The target is a thioredoxin-dependent peroxiredoxin, a peroxide-reducing enzyme from Gammaproteobacteria.

Target sequence: MGIFSSSLASELDIGIQAPQFELSDQVETVHELKDYLGKWVVIYFYPKDDTPGCIKEACAFRDDIATLQNLDVQVIGISVDTTESHGKFADKYSLQFPLLADIGGKVASSYGSLTKLGPLKLAKRHTFIIDSEGKLAKIYRSVKPATHSDEIIAEIKKLQN

Starting binder sequence: SEEEALEAFLKYAKNEGYKLKKEILDEIKKAKLSEKEKASVLEVAETLYNDIVNMVKDEKDKDLKRKMEAFEAATKAMNEIKRALKAQ

Computed backbone of the complex, before any changes:
């Protein structure tokens, strides 16, 4: 499926600079992609806080967080929900990594990961691995929540080698 | 816990998922969508509702009636969305 199926985000290709962002997390701390230079970053977009698949995906990353930290990987979740919603979601499921509030969906759109239907905006379940220089290293557009964190760990180990 | 996940799942299927389904259907009726936009809407709907279907299939849960209710609601939502997109 490759690059053509990602033509909604037609600017994205492996090895190019990942789209920048400036978004607040669930405790109102502002994050920019450039803050993570020197580390690997996993950005996973998801449709909506506190929904079944999104809970499973977030909890799998949570359960693997020690392994990811040992690989010097920062996990970041992004949806169009508010920082308040992210706070409740993170508290409920003990999520310790940042959940960024992409109000209006502009960051999801720049990654080709936004569904827009009139005023309704929802991020697609897409994941982006970004290397320590801020460049796209891997793109996933067909994500299975329960096994995705393991898939990411395996890929990071391969890419860092 | 497993029990907490099941409760969240059942609440979503009955309440928030129903509200979101109605939002999606209402907006589909108002819009003239390109084939790319239809595919995008379908992708996100499959994410939201097929997750429920797959979780019902994978759960070891003694309350079969509540599992079947959630499965039926999610399946109905997907069928309604697909039909609305096709009728456009």
């Amino acid at each position: 499926m490759g690059i053509f199926s990602s033509s909604l985000a037609s600017e994205l290709d492996i090895g190019i600079q990942a789209p920048q962002f400036e978004l607040s997390d669930q405790v109102e701390t502002v994050h920019e992609l450039k803050d993570y230079l020197g580390k690997w970053v996993v950005i996973y977009f998801y449709p909506k806080d506190d929904t079944p698949g999104c809970i499973k995906e977030a909890c799998a990353f949570r359960d693997d967080i020690a392994t990811l930290q040992n690989l010097d990987v920062q996990v970041i979740g992004i949806s169009v929900d508010t920082t308040e919603s992210h706070g409740k979601f993170a508290d409920k499921y003990s999520l310790q990594f940042p959940l960024l509030a992409d109000i209006g969906g502009k960051v999801a759109s720049s990654y080709g990961s936004l569904t827009k239907l009139g005023p309704l905006k929802l991020a697609k379940r897409h994941t982006f691995i970004i290397d320590s220089e801020g460049k796209l290293a891997k793109i996933y557009r067909s994500v299975k929540p329960a096994t995705h964190s393991d898939e990411i760990i395996a890929e990071i180990k391969k890419l860092q080698n | 816990s497993e029990e907490e996940a099941l409760e969240a799942f059942l609440k979503y299927a009955k309440n928030e998922g129903y509200k979101l389904k109605k939002e999606i259907l209402d907006e589909i009726k108002k819009a003239k969508l390109s084939e790319k936009e239809k595919a995008s809407v379908l992708e996100v709907a499959e994410t939201l509702y097929n997750d429920i279907v797959n979780m019902v299939k994978d759960e070891k849960d003694k309350d079969l009636k509540r599992k079947m209710e959630a499965f039926e609601a999610a399946t109905k939502a997907m069928n309604e969305i697909k039909r609305a997109l096709k009728a456009q």

The site has two main parts. One runs from target Pro47 to Lys56, where a loop enters a helix at Pro52 and Gly53. The other offers hydrophobic Leu117, Leu120 and Leu122 alongside polar Thr115, Lys124, Arg125 and His126. The binder, an 88-residue miniprotein with three helices, initially meets this surface with helices 1 and 2. All structures and binding outcomes here come from computation, not experiment.

## Design 1: position 51

Changing binder Asp51 to Leu sharply decreases predicted affinity. In the starting binder, this helix 2 aspartate lies against target Gly53 and forms a salt bridge with target Arg125. With leucine, the binder cannot be placed reliably. One possibility is that a bulky, branched hydrocarbon fits poorly against the start of the target helix.

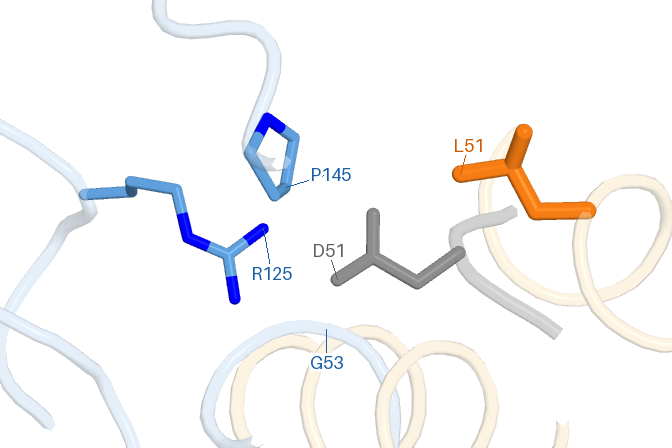
Binder Asp51 to Leu, laid onto the earlier pose, with the old side chain gray, the new one orange, and target Gly53, Arg125 and Pro145 blue. Dashes in these pictures mark polar contacts in a single prediction; the discussion ignores those that don't recur across predictions.

## Design 2: positions 36 and 47

Binder Lys36 to Glu and Thr47 to Met, both in helix 2, bring a large decrease in predicted affinity. Thr47 originally rests against target Pro47 and Arg125, while Lys36 has no consistent partner. The variant has no dependable binding mode. Methionine might crowd the interface, or the charge reversal might unsettle the binder, but their effects cannot be separated.

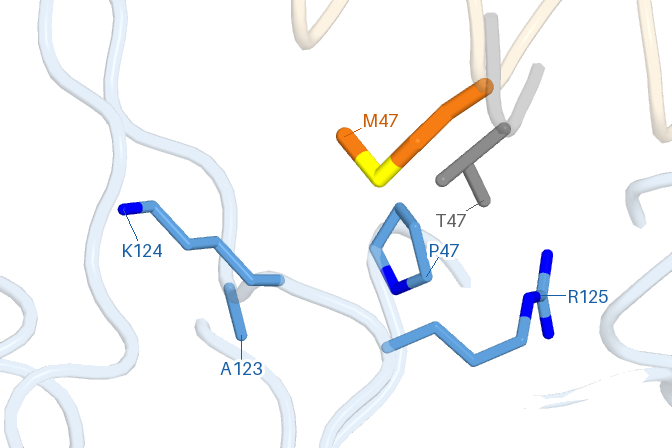
Binder Thr47 to Met beside target Pro47, Lys124 and Arg125.

## Design 3: positions 59 and 77

With binder Glu59 to Lys in a loop and Ala77 to Val in helix 3, predicted affinity increases, giving a new running best. Neither position holds a target contact before or after. Elsewhere, binder Asp51 gains a hydrogen bond to the backbone of target Gly53, and binder Thr47 leaves target Pro47. The benefit may come indirectly from how helix 2 settles, and neither change can be credited alone.

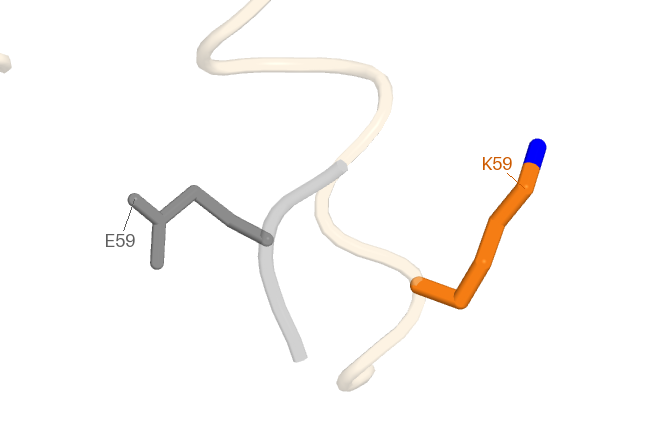
Binder Glu59 to Lys, with the old binder laid onto the new pose and no target residue close enough to draw.

## Design 4: position 36

Binder Lys36 to Leu decreases predicted affinity steeply and is dropped. The helix 2 lysine makes no lasting target contact, and the variant's placement is uncertain, so contacts do not explain the loss. Both designs that replace this lysine fare badly, suggesting that its positive charge may support the binder's own structure.

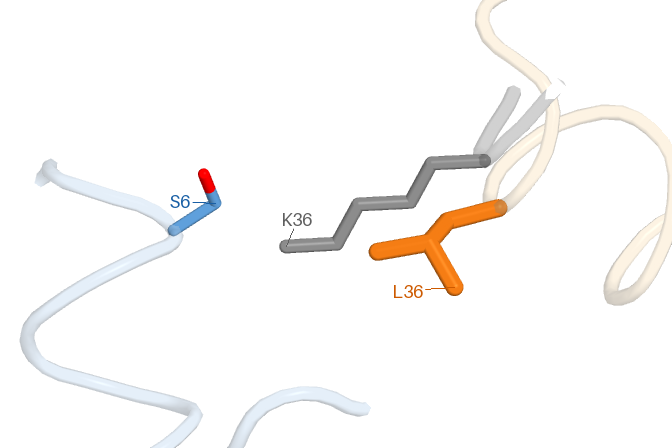
Binder Lys36 to Leu, laid onto the earlier pose, near target Ser6.

## Design 5: position 21

Changing binder Lys21 to Phe in helix 1 increases predicted affinity, and the change is carried forward. Neither side chain engages the target consistently. An aromatic ring could improve packing within the binder, but the interface contacts offer no explanation.

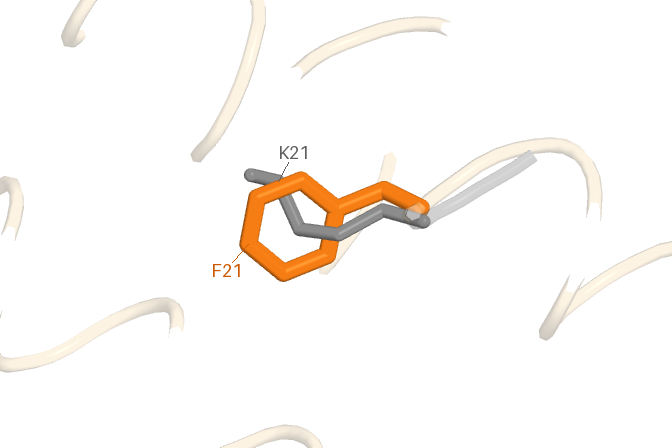
Binder Lys21 to Phe, with no target residue within drawing range.

## Design 6: positions 10, 54 and 73

Binder Leu10 to Phe, Asn54 to Asp and Ala73 to Val, one in each helix, together increase predicted affinity and join the running best. Positions 10 and 73 remain without steady target partners. Asn54 also has none, whereas Asp54 just grazes target Lys56. Opposite charges could help there, though so faint a contact is weak grounds for favoring one change over the others.

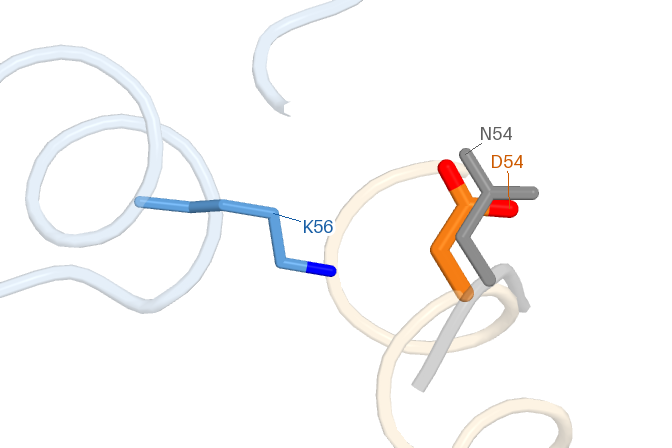
Binder Asn54 to Asp beside target Lys56.

## Design 7: positions 23, 41 and 44

The binder takes Glu23 to Lys in helix 1, plus Val41 to Leu and Val44 to Met in helix 2, and predicted affinity decreases greatly. Positions 23 and 41 still touch target Leu120 and Leu117, respectively. Met44 keeps valine's contacts with target Pro47, Thr115 and Leu122 and also reaches Lys124.

Although binder Leu20 picks up target Leu122, binder Leu33 loses target Leu117, and binder Ser40 loses its backbone hydrogen bond to target Thr115. The larger side chains may prop helix 2 away from a surface that the valines fit closely. None of the changes is kept.

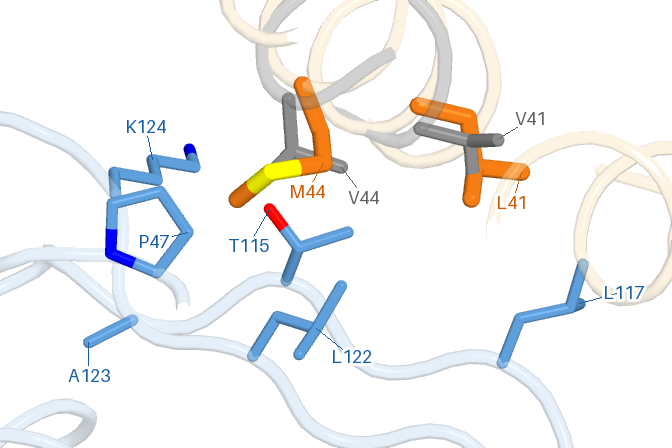
Binder Val44 to Met and Val41 to Leu among target Pro47, Thr115, Leu117, Leu122 and Lys124.

## Design 8: position 12

Binder Tyr12 to Phe decreases predicted affinity, leaving the running best unchanged. From helix 1, either ring lies against target Thr51 and Pro52, and the variant adds a contact between binder Glu4 and target Tyr93. These contacts do not account for the decrease. Tyrosine's hydroxyl may simply suit a partly exposed position better.

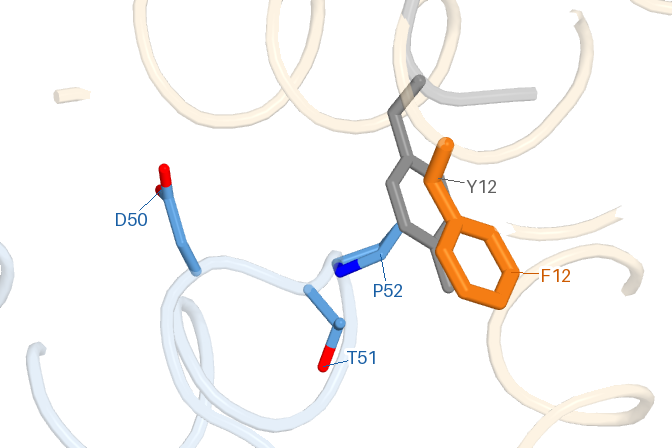
Binder Tyr12 to Phe next to target Asp50, Thr51 and Pro52.

## Design 9: position 9

When binder Phe9 changes to Met in helix 1, predicted affinity decreases, so phenylalanine stays. Methionine keeps the contact with target Pro52 and extends to Ile55. Aromatic faces often pack well against proline rings, and a flexible chain may be a poorer substitute even when it reaches further.

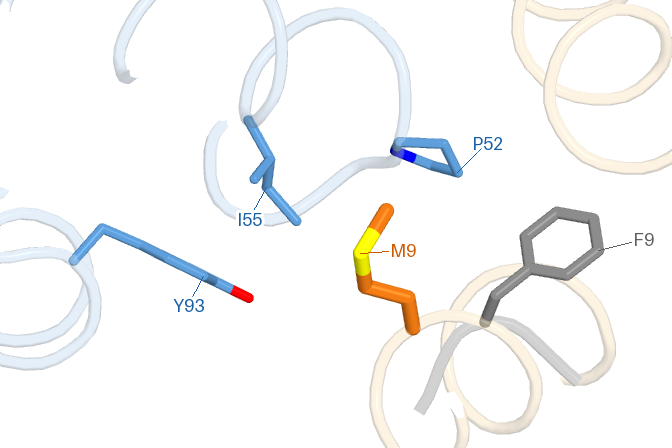
Binder Phe9 to Met with target Pro52, Ile55 and Tyr93.

## Design 10: positions 12, 33 and 44

Combining binder Tyr12 to Gln, Leu33 to Trp and Val44 to Thr decreases predicted affinity, and the set is discarded. Gln12 gives up tyrosine's contacts with target Thr51 and Pro52, and binder Phe9 also loses Pro52. In the binder's loop, Trp33 still meets target Leu117. Thr44 keeps target Thr115 and Leu122, adding a hydrogen bond to the former, but loses Pro47.

Other helix 1 contacts rearrange around target Lys48, Leu120 and Leu122. Lost packing against the target's prolines plausibly outweighs the new hydrogen bond.

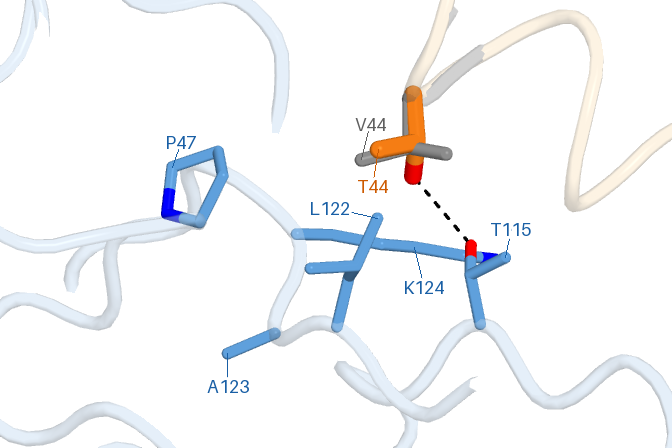
Binder Val44 to Thr near target Pro47, Thr115 and Leu122.

## Design 11: positions 24, 40 and 55

Binder Ile24 to His, Ser40 to Leu and Met55 to Asp produce a large decrease in predicted affinity and are not kept. In the running best, Ile24 in helix 1 touches target Leu120. In helix 2, Ser40 hydrogen-bonds to target Thr115 and Lys124, and Met55 brushes target Pro52 and Lys56.

The variant has no trustworthy placement. Leucine lacks serine's hydroxyl and needs more room, making it a reasonable suspect, but turning the other two positions polar could also hurt.

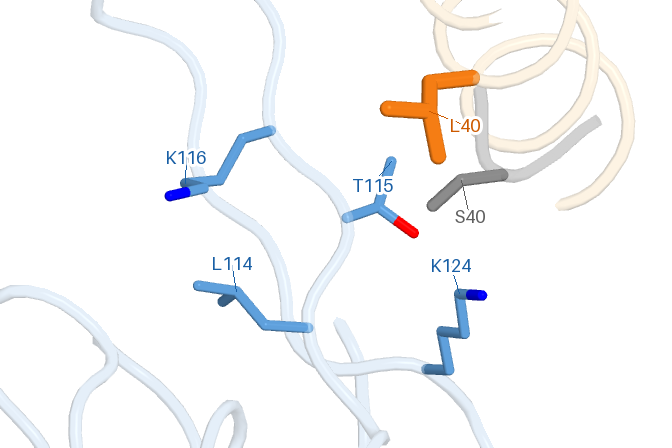
Binder Ser40 to Leu beside target Leu114, Thr115, Lys116 and Lys124.

## Design 12: position 18

With binder Tyr18 to Lys in helix 1, predicted affinity increases, and this becomes the running best. Neither residue has a steady target contact, yet the binder shifts on the site. Binder Phe9 and Tyr12 leave target Pro52, and Tyr12 also leaves Thr51. Binder Asp51 and Met55 now rest against Pro52, while binder Asp58 forms a salt bridge with target Lys56. The gain seems to come from this repositioning, though the contacts do not show why lysine prompts it.

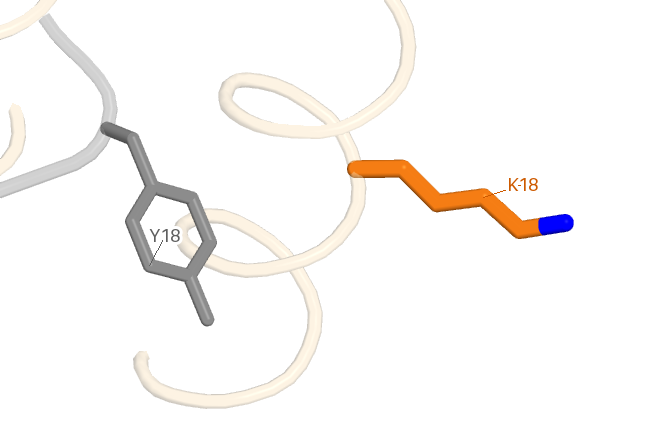
Binder Tyr18 to Lys, with the old binder laid onto the new pose and no target residue near enough to show.

## Design 13: positions 33, 74 and 84

Changing binder Leu33 to Met, Ala74 to Ile and Ala84 to Asp sharply decreases predicted affinity. Met33 retains target Leu117, but both helix 3 positions disengage: 74 from target Thr51 and Pro52, and 84 from target Leu117 and Leu120. The binder shifts, its Tyr12 returns to the interface, and its Asp58 salt bridge breaks. Extra bulk at a close contact, or a charge facing leucines, probably displaces helix 3. The running best stands.

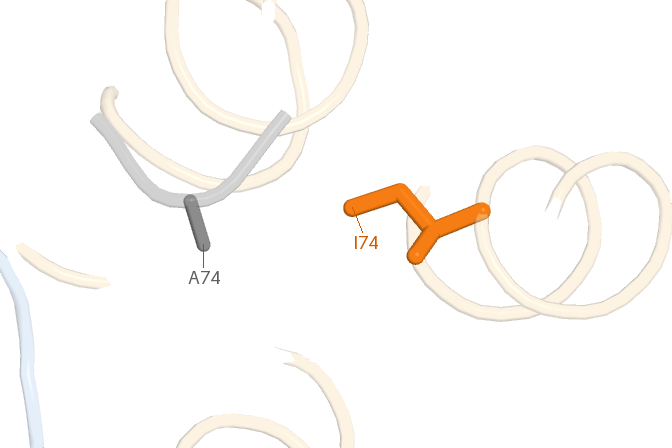
Binder Ala74 to Ile, with the old binder laid onto the new pose and no target residue in range.

## Design 14: positions 47, 73 and 85

Binder Thr47 to Asp, Val73 to Lys and Leu85 to Gln decrease predicted affinity greatly, and none is retained. Asp47 only skims target Arg125, despite its complementary charge, where threonine sits against it. In helix 3 of the running best, Val73 contacts target Asp50 and Thr51, and Leu85 contacts target Leu117. Both replacements lose these partners, and the binder again shifts and loses its Asp58 salt bridge. This face of helix 3 appears to depend on nonpolar packing.

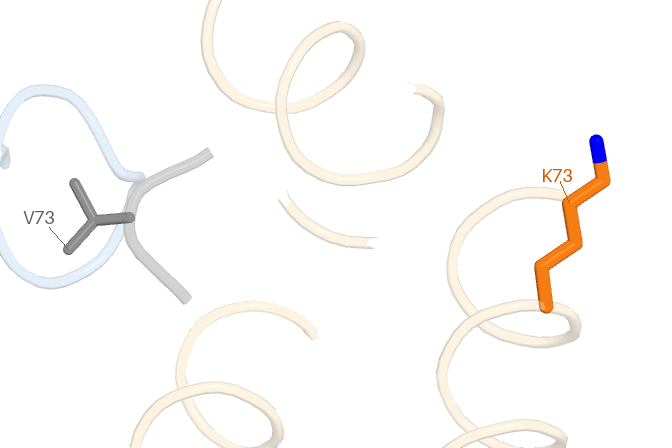
Binder Val73 to Lys, with the old binder laid onto the new pose and no target residue close enough to appear.

## Design 15: positions 43 and 44

After binder Glu43 to Asp and Val44 to Phe, predicted affinity decreases, so both are set aside. Glu43 forms a salt bridge with target Lys124 and a hydrogen bond with His126, and the shorter aspartate holds neither. Phe44 keeps valine's partners, but binder Ser40 loses its hydrogen bonds to target Thr115, and binder Thr47 leaves target Arg125. Too little reach at 43 and too much bulk at 44 could both contribute.

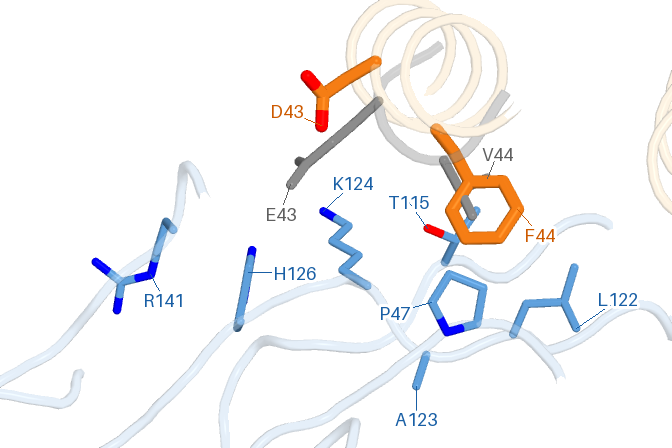
Binder Val44 to Phe and Glu43 to Asp with target Pro47, Thr115, Leu122, Lys124 and His126.

## Design 16: position 51

Binder Asp51 to Pro leaves predicted affinity about the same and is not adopted. Proline still sits against target Pro52 and Gly53, but loses the Gly53 hydrogen bond and the Arg125 salt bridge. In possible compensation, binder Thr47 gains hydrogen bonds to target Arg125, and binder Leu48 meets target Pro47. The salt bridge therefore looks replaceable, and compactness may be why proline is tolerated where leucine is not.

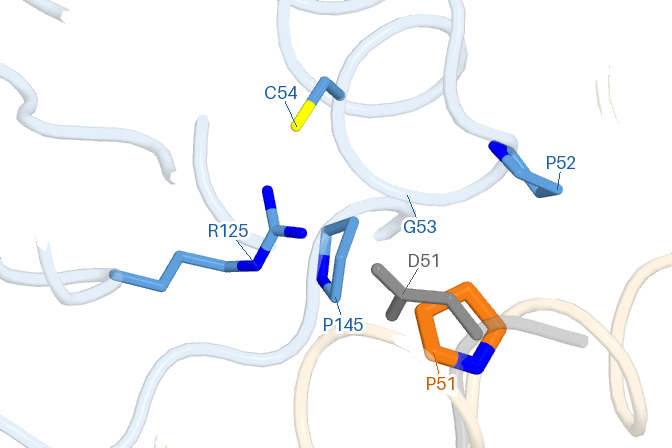
Binder Asp51 to Pro beside target Pro52, Gly53, Cys54 and Arg125.

## What the predictions favor

The overall best is design 12, with predicted affinity far above the starting binder's. It carries Leu10 to Phe, Tyr18 to Lys, Lys21 to Phe, Asn54 to Asp, Glu59 to Lys, Ala73 to Val and Ala77 to Val.

Final binder sequence: SEEEALEAFFKYAKNEGKKLFKEILDEIKKAKLSEKEKASVLEVAETLYNDIVDMVKDKKDKDLKRKMEAFEVATKVMNEIKRALKAQ

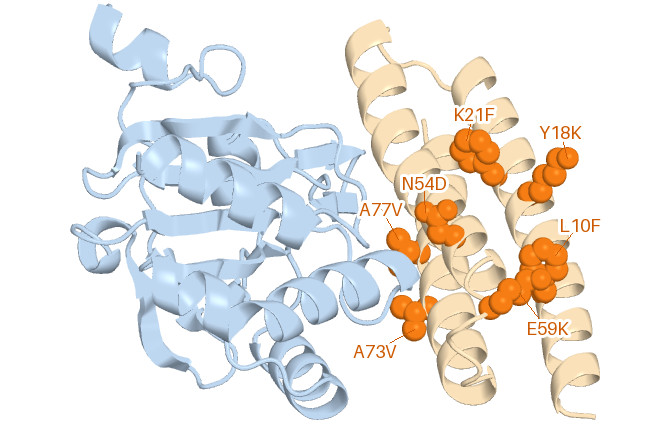
The whole final complex, with the target pale blue, the binder pale orange and side chains that differ from the start as orange spheres.

The predictions favor a binder whose helix 2 lies close to the target. That means a small hydrogen-bonding Ser40 for target Thr115 and Lys124, a long acidic Glu43 for Lys124 and His126, and compact side chains at binder positions 41, 44, 47 and 51. Just beyond the helix, binder Asp58 pairs with target Lys56.

Helix 3 supplies a nonpolar face. Binder Ala70, Val73 and Ala74 cover target Asp50 to Pro52, while binder Val77, Ile81, Ala84 and Leu85, helped by Leu33 in a loop, cover the target's leucine patch. Away from the interface, the predictions favor binder Lys18, Phe21 and Lys36.

They disfavor leucine at 36 or 51, added bulk along helix 2, and large or polar replacements on the contact face of helix 3. The last two lessons rest mostly on combined changes, so they apply more securely to each surface than to any single residue.